The binder covers a surface of a JAB domain-containing protein from Pseudomonadota where two helices flank a set of strands, mixing nonpolar patches with acidic and basic side chains. It is a 77-residue minibinder that meets this surface mainly through its third helix. All structures and outcomes here are computed, with each substitution's effect inferred from a predicted complex and none measured.

Target sequence: MSFVATWIVPGTQQLVYLREQPLEVFSRYIQEGIDSKEAGGILLGHVRGEHLEIIEATEPSFWDRRFRFLFERMPHFHHKLAMKRWRESNGLVRYIGEWHTHPQNVPTPSSIDLREWQILAADRRDGRPLLALIVGCNGLHVEYMYATGERRILHQPTHVTVADQ

Starting binder sequence: DFERILRFVEALFSYYEKYFSDDGYKIIRRLYEEIKAILDASGGNMSEEQERELRRLKRIFYKLIFQALINYFYYQN

Here is the predicted structure of the unmutated complex.
Amino acid sequence: MSFVATWIVPGTQQLVYLREQPLEVFSRYIQEGIDSKEAGGILLGHVRGEHLEIIEATEPSFWDRRFRFLFERMPHFHHKLAMKRWRESNGLVRYIGEWHTHPQNVPTPSSIDLREWQILAADRRDGRPLLALIVGCNGLHVEYMYATGERRILHQPTHVTVADQ
Amino acid sequence: DFERILRFVEALFSYYEKYFSDDGYKIIRRLYEEIKAILDASGGNMSEEQERELRRLKRIFYKLIFQALINYFYYQN
């Protein structure tokens, strides 16, 4: 497995668990160099108290550029999938955040990323920060971005024992 | 085309309270005006710099529209 599934805000009980499907999508779309296209999509998941379980990462598609009807002004595939998952789960599976790729081994957000994330976070109506994820070649950058511009960077657990399962 | 997207967004502005927070509306409105300014200034013949800036603005503009529709869907009255 190339990417870590469990992430935590240090010193808190704020966990993010990435299910198998998001990890498979991230691995498939690793940006192997500056000439590769950046890939991205949205993150869907369950809010479980302070924890998040990310069930699905949507894949990039040419559909993101299709603009024929009312829904053509939005990524039709991503919107339609988010609505379907929300309905199927009685509102439990929701839009949580976004992911995209960088051609770095250990990715870091750009100033443009941070600005865009804060804008998106400020316009959420669920009172939640944006979960923002960057896929690099050898690791992930995972953070909560708040409307205020506060950031909480998540880290992989360093001392998890089997007894804590 | 992007021109159709702009017309669609103008229609959304008439109902902004359903789609955007007040702060979100100010931001998307500013982005709309910046995009329009580039398109108007180019006269249909864009420089490489204008194209690059337009792509940057469109990216966040699309994300905000997507999020607005999700917000409306989740919280419709």

## Round 1: F73P+Y75L

With F73P+Y75L, predicted binding weakens relative to the starting design. Near the end of binder helix 3, F73 originally rests against target M83, and Y75 against target R125 and D126. The variant cannot be placed reliably on the target. Proline may distort the helix, but the two substitutions are not separated, and neither is kept.

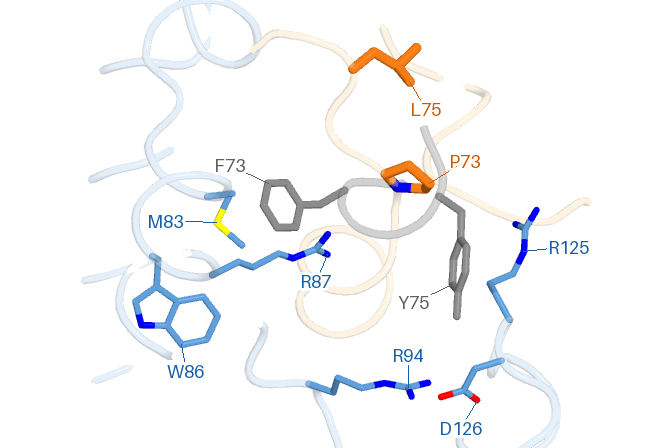
F73P+Y75L near target M83, W86, R125 and D126, with old side chains gray, new ones orange and target residues blue. Each close-up shows one of several predicted models, with close polar atoms joined by dashes; the discussion ignores those that don't recur across predictions.

## Round 2: F73G+N77D

The effect of F73G+N77D on predicted binding is strongly favorable, and the pair enters the working design. G73 only grazes target M83 and W86, while the binder's terminal residue 77 has no stable contact before or after. Binder L69 gains packing and a backbone hydrogen bond with target H79, and binder Q67 a hydrogen bond to target D123, although binder Y62 leaves target F67. Removing the ring without introducing proline may let the helix settle differently, but neither substitution can be credited alone.

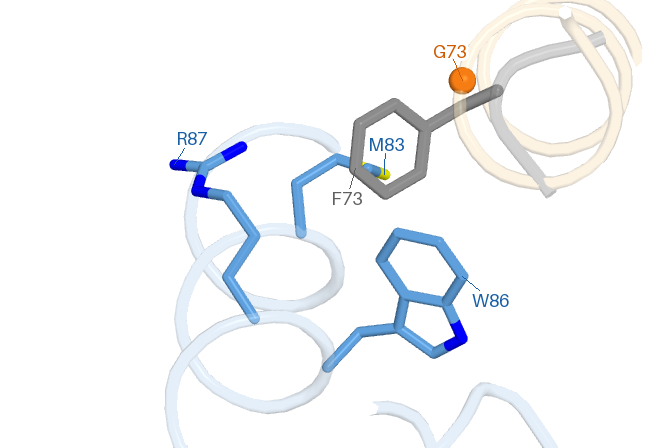
F73G beside target M83, W86 and R87.

## Round 3: R55S+I70V

The R55S+I70V variant is expected to bind more loosely than the working design and is dropped. Position 55 in helix 3 has no steady partner in either form. Binder I70 spans target H79 and Y95, whereas the shorter valine reaches only Y95, and binder Q67 loses its hydrogen bond to target D123. Reduced reach is a plausible cause, though R55S may contribute.

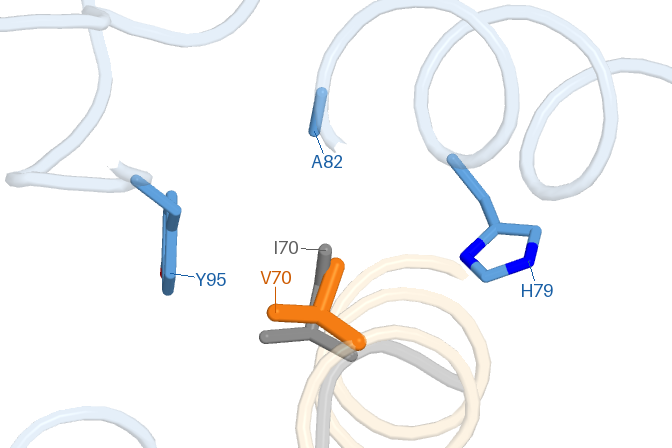
I70V with target H79, A82 and Y95.

## Round 4: Y75E

Y75E improves predicted binding and joins the working design. The tyrosine lies against target R125 and D126, while the glutamate only brushes R125. Earlier in the helix, binder R55 and R59 gain contact with target L70, and binder Y62 with target E72. A negative charge may suit the nearby arginine, although no salt bridge appears in this model.

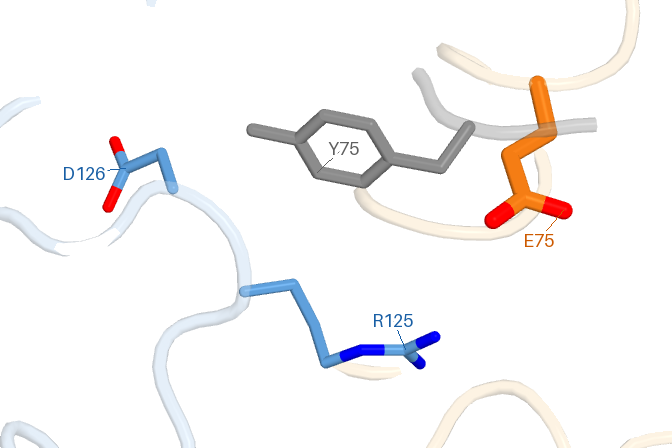
Y75E next to target R125 and D126.

## Round 5: I60L

The computed effect of I60L on binding is about neutral, so isoleucine stays. Both isomers pack from helix 3 against target E116, I119 and L120. Some contacts elsewhere lapse, including binder Y62 with target E72, but this patch seems to accept either nonpolar shape.

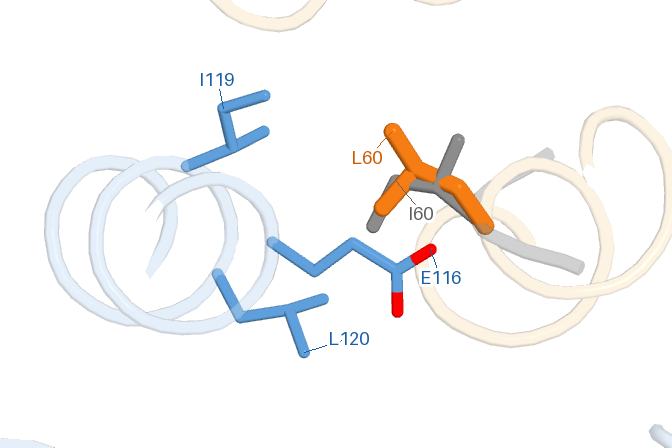
I60L facing target E116, I119 and L120.

## Round 6: I70M

The I70M variant is predicted to bind on par with the working design and is not adopted. Methionine retains isoleucine's contacts with target H79 and Y95 and adds target A82. Alongside the valine result, this suggests that spanning the two rings is useful, while further reach adds little.

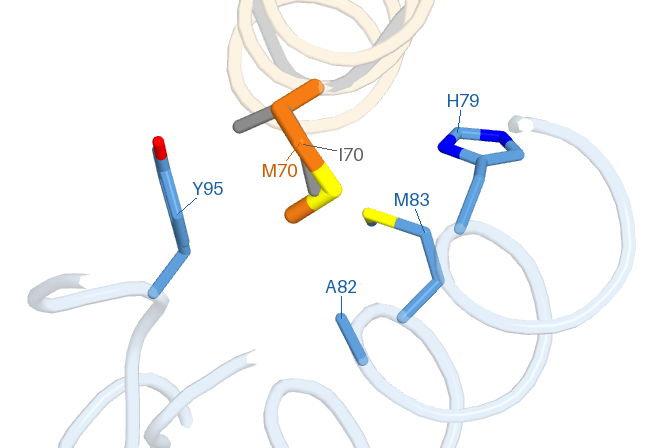
I70M among target H79, A82, M83 and Y95.

## Round 7: F20T+I60T

F20T+I60T greatly weakens predicted binding and is discarded. Binder F20, in a loop, lightly touches target D123 and R125, whereas binder I60 sits against target E116, I119 and L120. The variant yields no dependable pose. Small, polar threonine probably serves that patch less well than isoleucine or leucine, but the loop substitution could share responsibility.

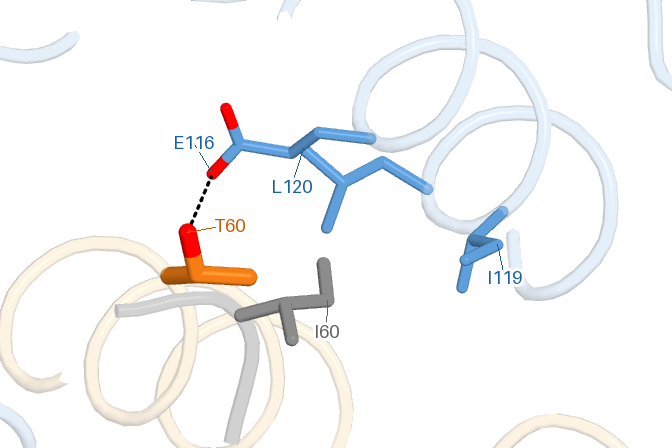
I60T beside target E116, I119 and L120.

## Round 8: Q67Y

The effect of Q67Y on modelled binding is severely detrimental, and glutamine remains. From helix 3, Q67 hydrogen bonds to target Y95, D123 and the backbone of L120, while also packing against Y95 and L120. With tyrosine, the binder's placement becomes uncertain. A bulky ring presumably cannot reproduce the bonds of a compact amide that both donates and accepts.

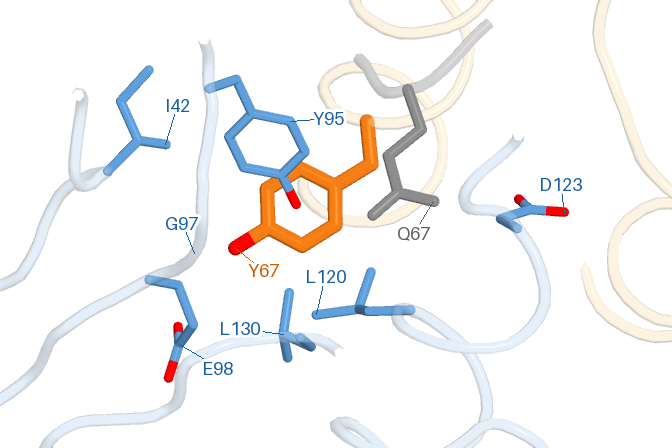
Q67Y surrounded by target Y95, L120, D123 and L130.

## Round 9: F66L

The F66L variant is expected to bind far more loosely and is set aside. Binder F66 projects from helix 3 among target I42, P75, H78, H79 and Y95. Leucine loses P75 and Y95, and binder R55 also parts from target L70. Since both side chains are nonpolar, the pocket appears to need the breadth of the aromatic ring.

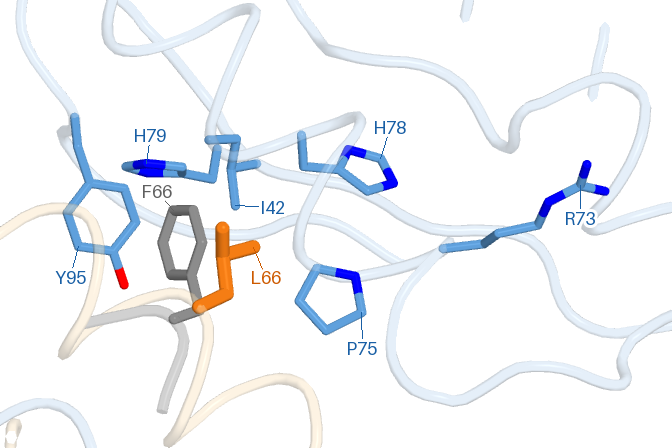
F66L among target I42, P75, H78, H79 and Y95.

## Round 10: Q67E

Q67E weakens predicted binding relative to the working design and is not retained. Glutamate keeps the hydrogen bond to target Y95 but loses those to target D123 and the L120 backbone. Binder K18 and S21 also lose hydrogen bonds to target R125 and D123, respectively. Despite its similar size, glutamate lacks the amide donor and brings negative charge near target D123, which likely explains the decline.

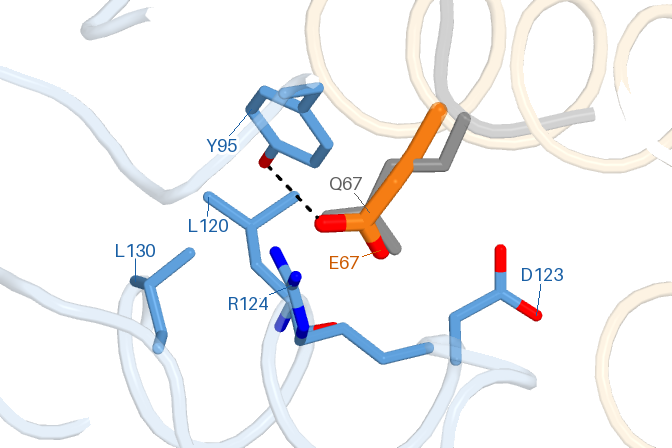
Q67E near target Y95, L120 and D123.

## Round 11: L64N

The predicted effect of L64N on binding is strongly detrimental, so leucine stays. L64, on the contact face of helix 3, packs against target I119, L120 and D123. No reliable complex emerges with asparagine, whose polar amide is probably a poor partner for the target's two aliphatic side chains.

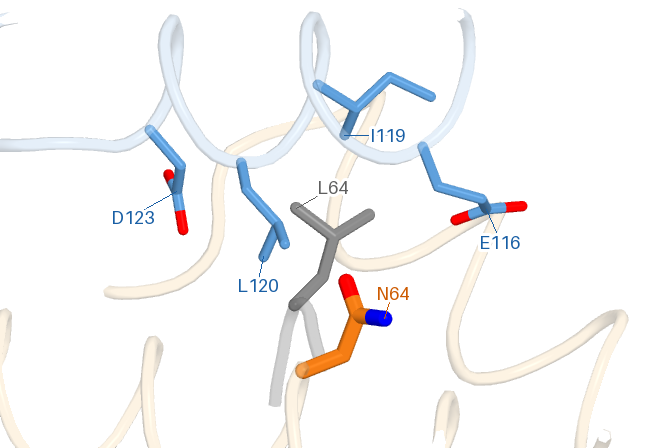
L64N with target E116, I119, L120 and D123.

## Round 12: L64W

The L64W variant is predicted to bind far more loosely and is also dropped. Its pose is too uncertain to show what replaces leucine's contacts with target I119, L120 and D123. Tryptophan is hydrophobic but much larger, so the two substitutions at this position together suggest a constraint on both size and polarity.

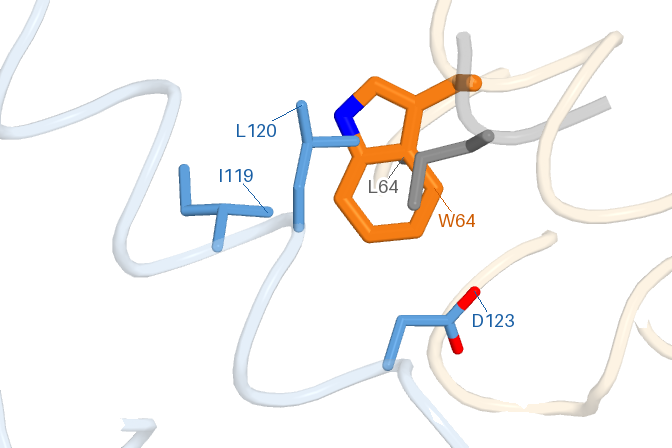
L64W facing target I119, L120 and D123.

## Round 13: K58H

With K58H, modelled binding weakens sharply, and lysine is kept. K58 in helix 3 forms a salt bridge with target E72, whereas histidine finds no lasting partner. Binder K18 and S21 also lose their hydrogen bonds to target R125 and D123. Shorter and mostly uncharged, histidine plausibly gives up an ion pair that helps orient the whole binder.

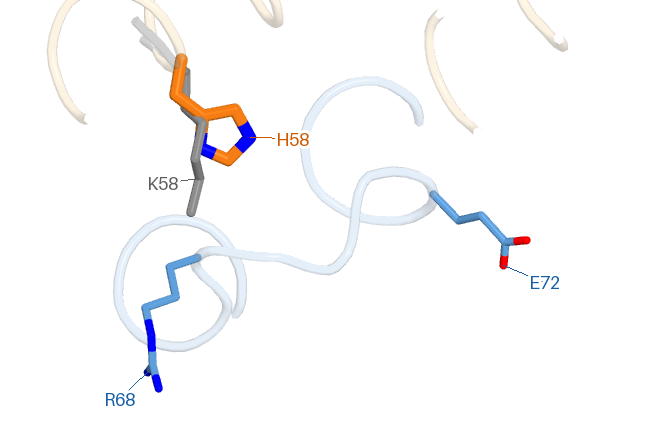
K58H near target R68 and E72.

## Round 14: D77V

The effect of D77V on predicted binding is detrimental, and aspartate remains. In the working design, the terminal D77 now rests against target W86, while valine makes no stable contact. Distant contacts also lapse, including binder R55 with target L70. The terminus may prefer an acidic residue, though the contacts do not explain the remote losses.

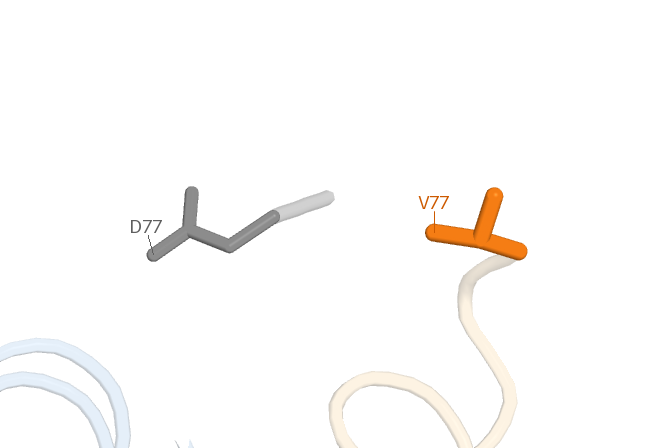
D77V with the old binder laid onto the new pose, where no target residue is close enough to be drawn.

## Round 15: K63E+Y74M

The K63E+Y74M variant is expected to bind far more loosely and is rejected. In helix 3, binder K63 forms salt bridges with target E98 and E116. Binder Y74 contacts target M83, W86 and R94 and hydrogen bonds to the target Y95 backbone. The variant has no trustworthy pose. Reversing the charge beside two glutamates is a likely cause, but the share due to Y74M is unknown.

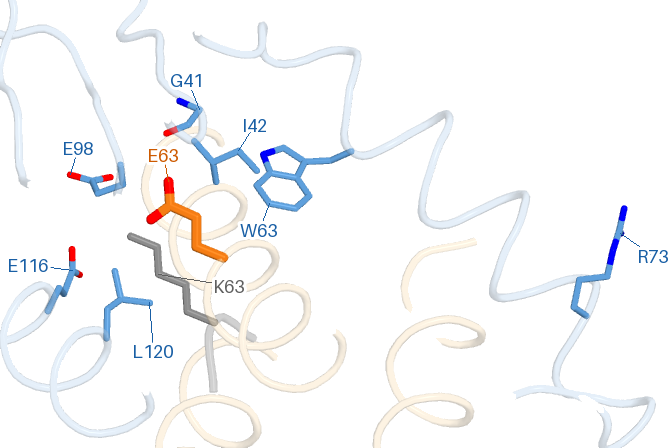
K63E among target R73, E98, E116 and L120.

## Round 16: K63H

K63H greatly weakens predicted binding, leaving the working design unchanged. Besides its salt bridges, the lysine packs against target R73, E98 and L120, and with histidine the complex cannot be modelled confidently. Both replacements at this position are consistent with a need for a long, positive side chain that reaches target E98 and E116, despite the like charge of target R73 nearby.

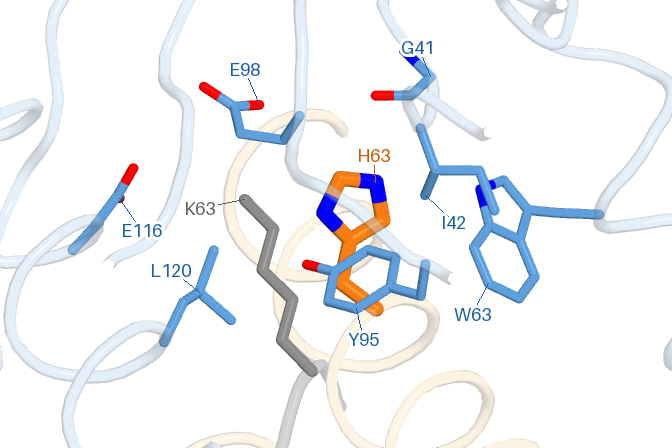
K63H with target Y95, E98, E116 and L120.

## Round 17: Y74E

The effect of Y74E on predicted binding is favorable, and the substitution is carried forward. Near the end of helix 3, glutamate preserves tyrosine's contacts with target M83 and W86, gives up the hydrogen bond to the target Y95 backbone, and replaces packing against target R94 with a salt bridge. The new ion pair appears to outweigh the lost bond.

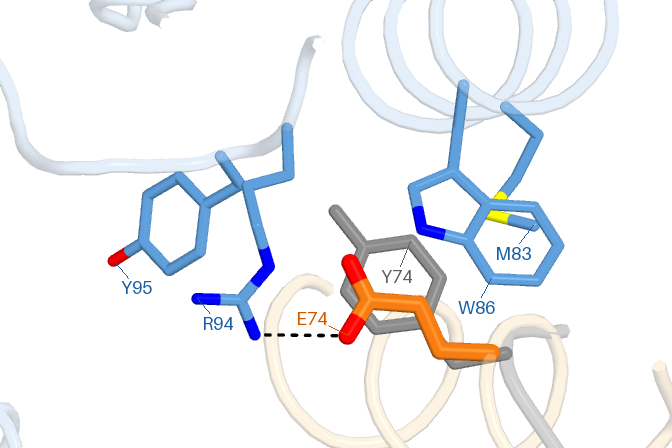
Y74E beside target M83, W86, R94 and Y95.

## The resulting design

The best design overall carries F73G+Y74E+Y75E+N77D. Its interface is modelled confidently, and its predicted binding is far better than that of the start.

Final binder sequence: DFERILRFVEALFSYYEKYFSDDGYKIIRRLYEEIKAILDASGGNMSEEQERELRRLKRIFYKLIFQALINYGEEQD

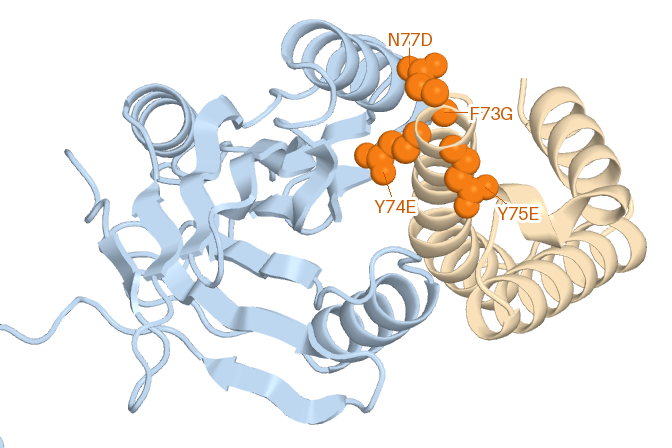
The whole final complex, with the target pale blue, the binder pale orange and side chains that differ from the start as orange spheres.

The predictions favor a helix with closely fitted nonpolar side chains along its contact face. Binder position 66 is best served by the phenylalanine ring among target I42, P75, H78, H79 and Y95. Target I119 and L120 suit leucine at binder position 64 and isoleucine or leucine at 60, while isoleucine or methionine at binder position 70 spans target H79 and Y95. Around this core, binder K58 pairs with target E72, binder K63 with target E98 and E116, and the neutral amide of binder Q67 links target Y95, L120 and D123.

At the binder's C terminus, the predictions favor acidic residues facing the target's arginines. In the final model, binder E74, E75 and D77 form salt bridges with target R94, R125 and R87, respectively. Glycine at binder position 73 is favored too, though it was introduced only together with N77D.

The predictions argue against a smaller side chain at binder position 66, a polar or oversized one at 64, an acid or ring at 67, and loss of either lysine. Proline at 73, threonine at 60 and valine at 70 also look unfavorable, on the weaker evidence of paired substitutions.